Client: The target is an ASCH domain-containing protein, possibly one domain of it: MKNLQLAVKSEYFDAIKSGEKTEEYRLVNDYWWERLVGRDFDRLIITKGYPKRDDESRRIECKYRGYEIKEITHPHFGSEPVEVFSIKVEL

The starting nanobody is: QVQLQESGGGLVQPGGSLRLSCAASGSTFSLTANGWYRQAPGKQRELVAAITILGTTFYADSVKGRFTISRDNAKNTVYLQMNSLKPEDTAVYYCTALYRGYWPLYWGQGTQVTVSS

A model of the two together, with the target as the first chain:
Amino acid sequence: MKNLQLAVKSEYFDAIKSGEKTEEYRLVNDYWWERLVGRDFDRLIITKGYPKRDDESRRIECKYRGYEIKEITHPHFGSEPVEVFSIKVEL
Amino acid sequence: QVQLQESGGGLVQPGGSLRLSCAASGSTFSLTANGWYRQAPGKQRELVAAITILGTTFYADSVKGRFTISRDNAKNTVYLQMNSLKPEDTAVYYCTALYRGYWPLYWGQGTQVTVSS
């Protein structure tokens, strides 16, 4: 069983848990290309920061549903449009 | 399904240049990115260069400044211009294509590039 694990900031974790946030973004660059493209994952694990393995309150698990490459403008990435892997995080 | 056909490989002297081509056919409207990978005998396959349909490019450190990936959307063709070739560039080069979403990554059959005196 192969897992993709993504650490996110607390506010994004809470928004994912509540269902408000259904996508998680990562920049299209060599690092994320190597981690995502052509890789087969069974599960997606979202963590609030970097918890110890047994801290279930800071972990969400769901089926890995893939990603799309799209262009966004988001304050986290500055004022210019950037290409991202938009990873689906619907629970 | 997408079919990928590489061409342009061959034997070249150190310092020389080659241009690889990768023509895509079949269901190409869903493609979002292309890549070039290479594999030398006894080594793991490695990413060389990638390009998204929106034009973002990136390269392995070992080829930056020497190789250029590009697309001709009208021909559904991706190119790898390889300049200042070195013996360590000797490998089978594979074209790849990524569909919208994450799966599957499609692979060509490969084309041999040999850099030798």

How does it sit?

Consultant: Around the target's helical W33. Numbering each chain sequentially, the binder's A33, L47, A50 and F58 surround that tryptophan, and its Y37 hydrogen-bonds to it. In CDR2, T52 and T56 hydrogen-bond to target E83. In CDR3, L98 meets target Y67, and L105 covers target V37 and G38. All structures and outcomes here are computed, with no experiment behind them.

Client: What does L54R do in CDR2?

Consultant: Computed binding goes up. Leucine only rests against target E83, while arginine keeps that contact and forms a salt bridge with target E71. A positive charge plausibly suits these acidic strands. The change is carried forward.

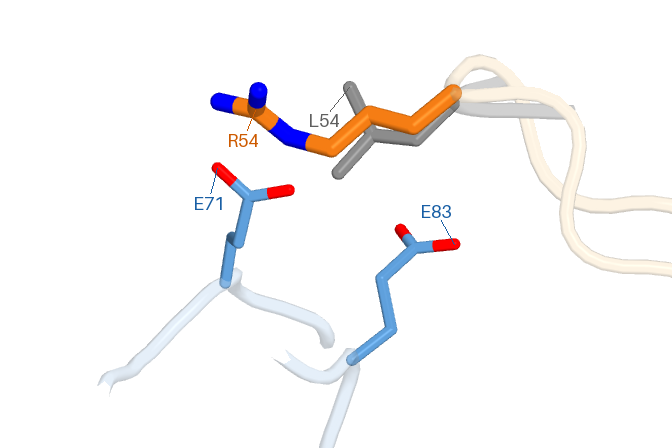
L54R near target E71 and E83, with the old side chain gray, the new one orange and target residues blue. The close-ups each come from a single predicted structure, whose polar contacts are dashed; the text goes by what most predictions agree on, which may be fewer bonds.

Client: And F58Y, also in CDR2?

Consultant: It ranks far worse. Phenylalanine lies against target V28, N29, D30 and W33, but tyrosine yields no reliable placement of the binder. The added hydroxyl may not fit there.

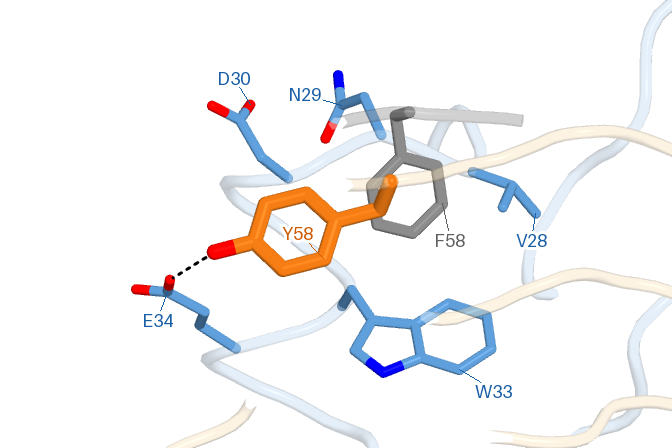
F58Y with target V28, N29, D30, W33 and E34.

Client: What about T56H?

Consultant: Predicted binding is reduced. Threonine's hydrogen bond to target E83 disappears, and histidine only grazes V28 and E83. The ring seems a poor substitute for a short, well-placed hydroxyl.

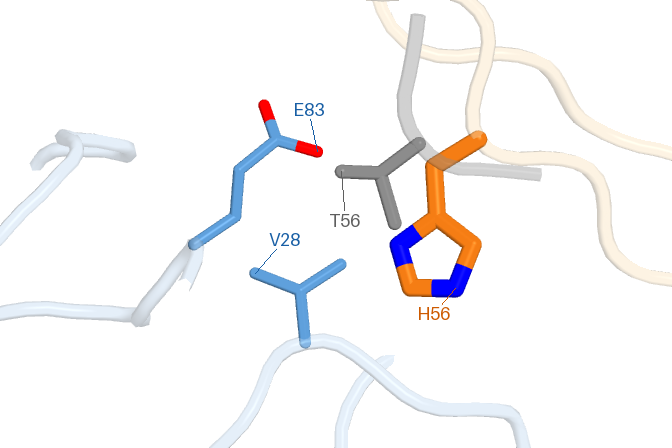
T56H beside target V28 and E83.

Client: How does G101W fare in CDR3?

Consultant: Predicted binding is unchanged. Glycine brushes target Y67 and E68, and tryptophan finds no lasting contact. Binder T32 and W103 gain contacts while R54 loses its bridge to E71, perhaps an even trade.

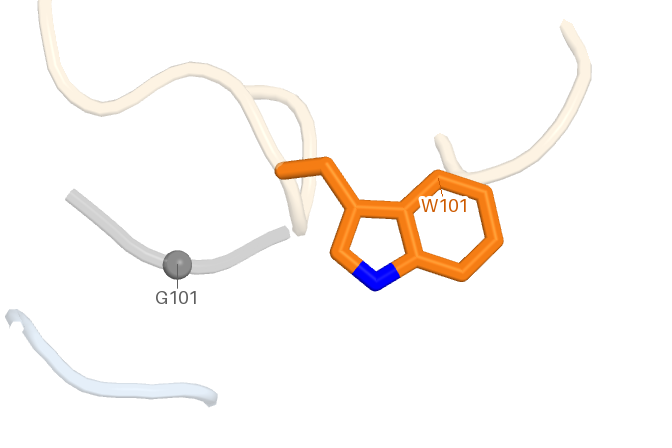
G101W, with the old binder laid onto the new pose and no target residue close enough to draw.

Client: What happens with F58I?

Consultant: It comes out ahead in the prediction. Isoleucine touches the same target residues as phenylalanine, while binder T56 gains target V28 and binder W103 gains R65 and G66. A smaller, branched hydrophobe may let the surfaces settle together. The best design so far now carries L54R and F58I.

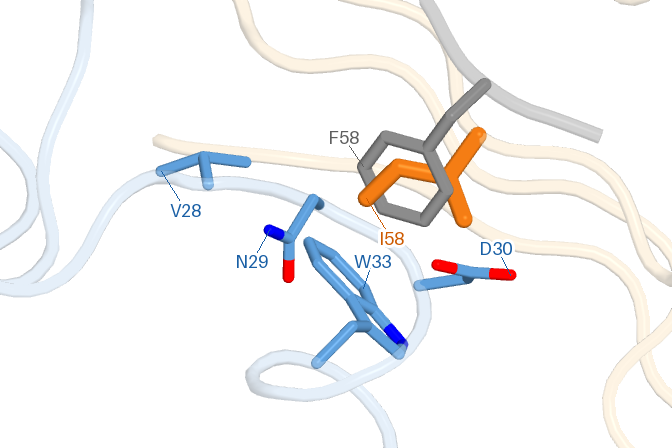
F58I against target V28, N29, D30 and W33.

Client: Suppose S30L and T32A in CDR1 come with G101S?

Consultant: The combination ranks worse. Binder position 30 stays off the target, A32 sits more firmly against target I69, and position 101 shifts its light touch from E68 to Y67. Binder W103 loses a backbone hydrogen bond to target G38, but no single change can be blamed.

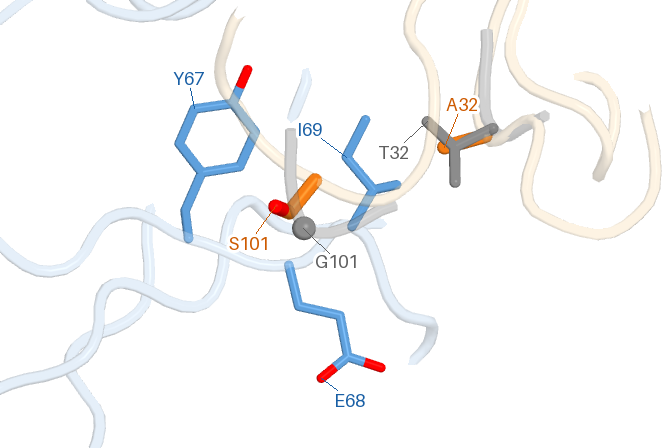
T32A and G101S near target Y67, E68 and I69.

Client: What does Y99L do in CDR3?

Consultant: Computed binding holds level. Neither side chain engages the target steadily. The W103 bond to target G38 goes here too, so its loss alone probably doesn't explain the previous decline.

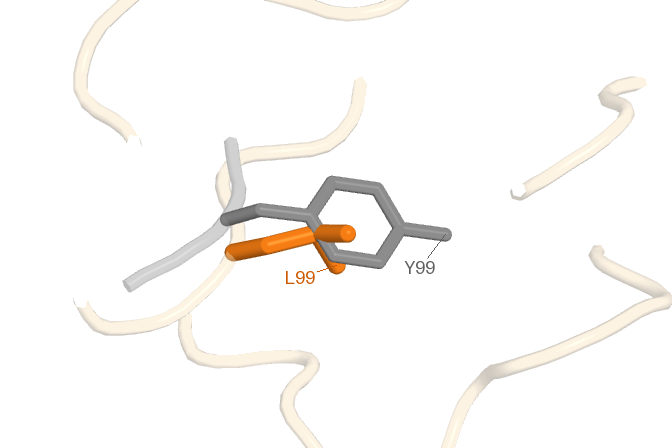
Y99L, with no target residue close enough to draw.

Client: How about T56Q?

Consultant: It is computed to be unfavorable. Glutamine hydrogen-bonds to the backbone of target V28 but gives up E83. Even a new salt bridge from binder K64 to target D30 apparently fails to compensate.

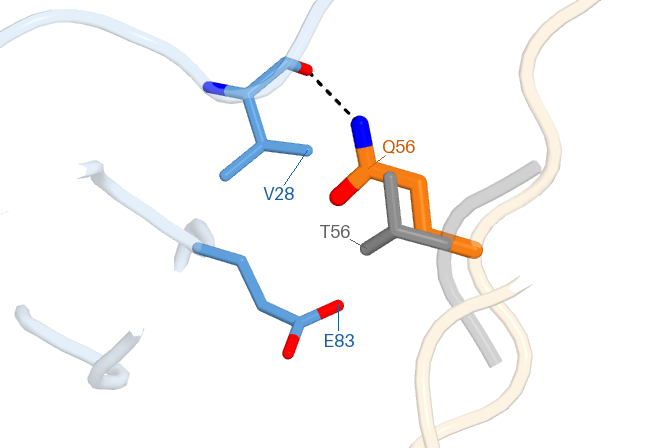
T56Q with target V28 and E83.

Client: And T32A alone?

Consultant: It ranks about the same. Threonine only skims target I69 and alanine has no steady partner, so there seems little to lose.

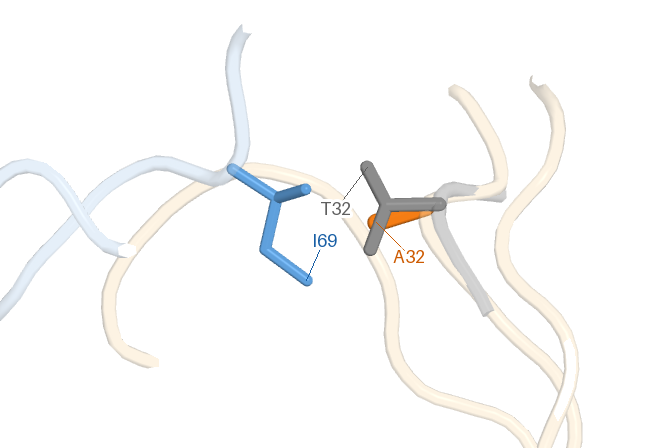
T32A near target I69.

Client: What about F29S in CDR1?

Consultant: The prediction hardly moves. Neither residue makes lasting contact with the target, which may be why the interface tolerates losing the ring.

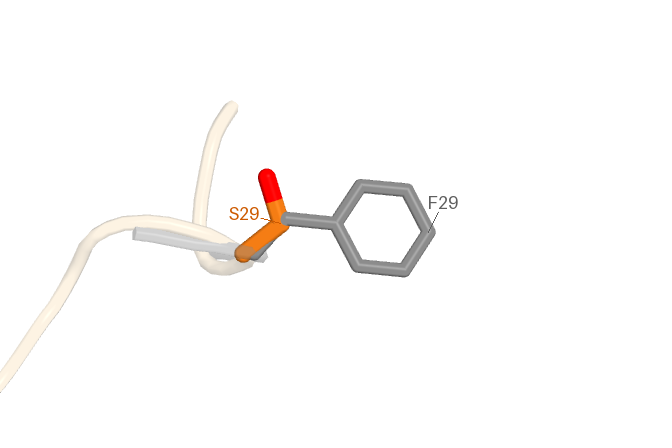
F29S, with no target residue near enough to show.

Client: And S30L alone?

Consultant: Predicted binding is unchanged. The position stays off the target. Binder Y102 gains target R65, G66 and Y67 as W103 loses R65 and its bond to G38, suggesting that CDR3 can rearrange at little cost.

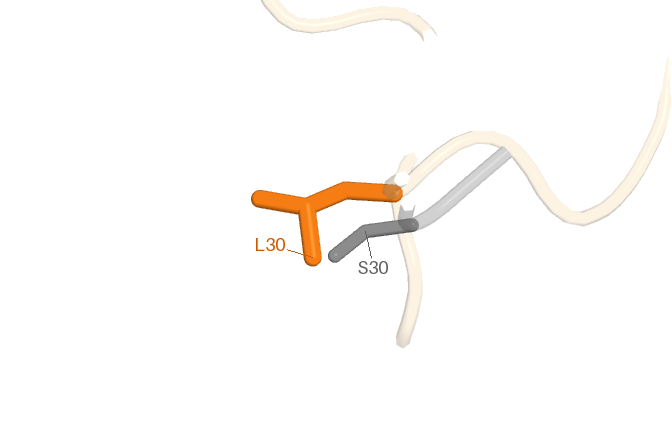
S30L, with no target residue within drawing range.

Client: What does L98I do in CDR3?

Consultant: It comes out level in the prediction. Isoleucine keeps leucine's contact with target V37 and also reaches W33. Either hydrophobe seems to suit this nonpolar spot.

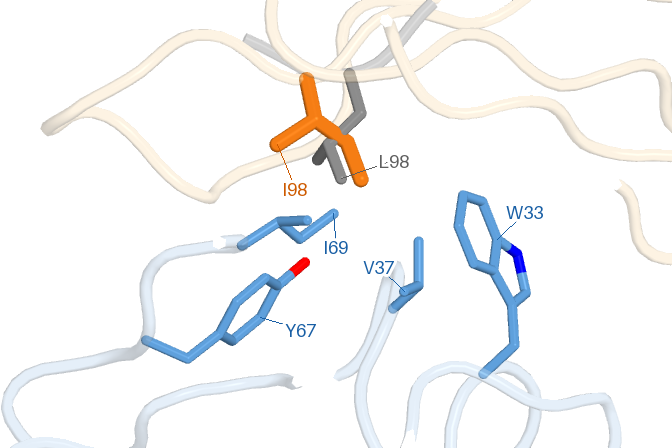
L98I among target W33, V37, Y67 and I69.

Client: How do A50Y in CDR2 and L98K and R100K in CDR3 fare together?

Consultant: Computed binding goes down sharply, and the binder cannot be placed with confidence. Beforehand, A50 touches target W33, L98 touches V37 and R100 touches E68. Tyrosine could crowd W33, and lysine at 98 could bury a charge, but the causes can't be separated.

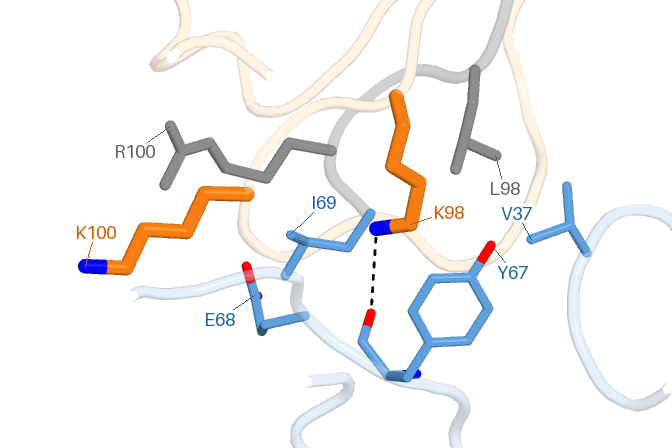
L98K and R100K with target V37, Y67, E68 and I69.

Client: What about T56K?

Consultant: It falls far behind in the prediction. Despite its charge, lysine does not pair with target E83 and instead hydrogen-bonds to the backbone of V28. Binder A33 also loses target W33, although CDR3 gains contacts. Histidine, glutamine and lysine all forfeit the E83 bond, which suggests it matters.

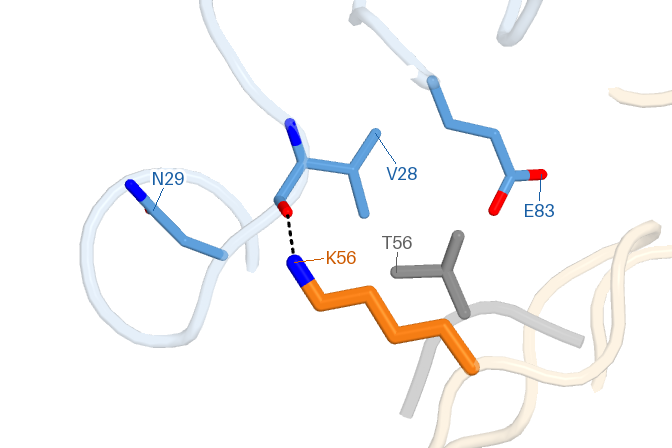
T56K near target V28, N29 and E83.

Client: And L98R?

Consultant: Predicted binding is greatly reduced. Leucine's contact with target V37 gives way to an uncertain pose. Since isoleucine is tolerated, a long, charged side chain probably conflicts with this hydrophobic patch.

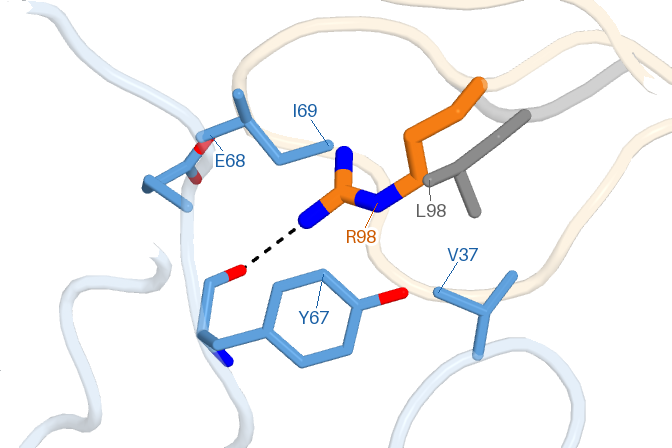
L98R with target V37, Y67, E68 and I69.

Client: What does G101D do?

Consultant: It ranks about the same. Where glycine lightly touches target E68, aspartate brings a like charge close. The loop may be exposed enough for water to soften the repulsion.

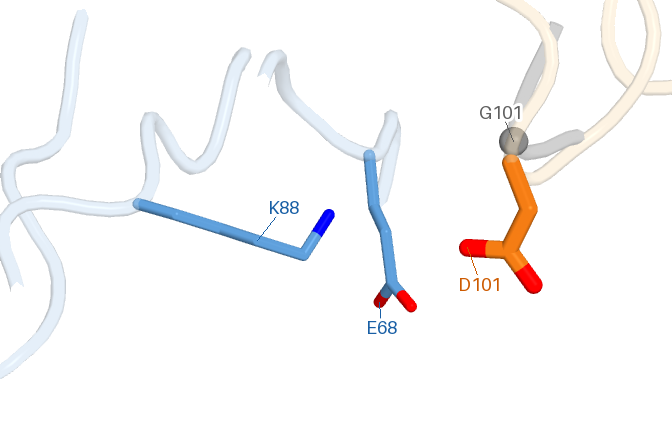
G101D with target E68 and K88.

Client: What if T32A, Y99L and G101S come together?

Consultant: Predicted binding is improved, and all three are carried forward. A32 and L99 have no steady target contact, and S101 only brushes target Y67, so the contacts don't explain the gain. T32A and Y99L are each neutral alone, and G101S never appears alone, so none earns individual credit.

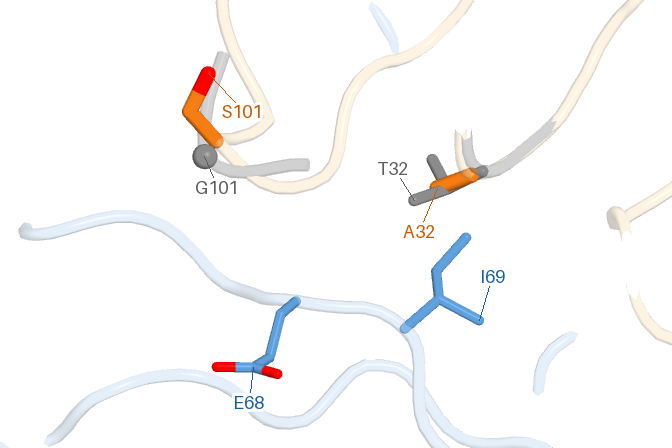
G101S and T32A near target E68 and I69.

Client: How about A33G in CDR1?

Consultant: Computed binding goes down. Alanine's methyl rests against target W33, while glycine makes no steady contact and may leave a gap or loosen the loop. Binder L98 now reaches W33, but R54 loses a salt bridge, by this stage with target E83. Alanine stays.

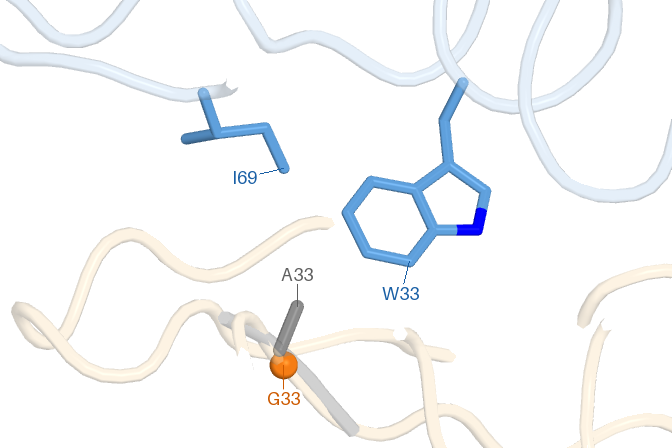
A33G beside target W33 and I69.

Client: Which design is best overall?

Consultant: The one with T32A, L54R, F58I, Y99L and G101S, which ranks far better than the start and has a confidently predicted interface: QVQLQESGGGLVQPGGSLRLSCAASGSTFSLAANGWYRQAPGKQRELVAAITIRGTTIYADSVKGRFTISRDNAKNTVYLQMNSLKPEDTAVYYCTALLRSYWPLYWGQGTQVTVSS

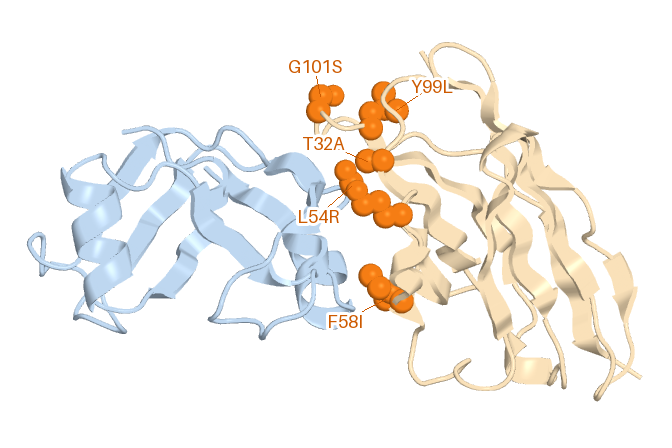
The final complex, with the target pale blue, the binder pale orange and side chains that differ from the start as orange spheres.

Client: So what does this target want from a binder?

Consultant: The predictions favor a close fit around target W33, with alanines at binder 33 and 50, leucine at 47, a hydrogen bond from Y37, and isoleucine rather than an aromatic ring at 58. At target E83, they favor hydroxyls from T52 and T56, with arginine at 54 able to pair with E71 or E83. Target V37 suits leucine or isoleucine at 98, with binder W103 and L105 covering the loop around G38. Binder positions 29, 30, 32, 99 and 101 tolerate the single changes tried, though combinations can go either way.

The predictions argue against tyrosine at 58, glycine at 33, a positive charge at 98, and larger residues at 56 that abandon target E83.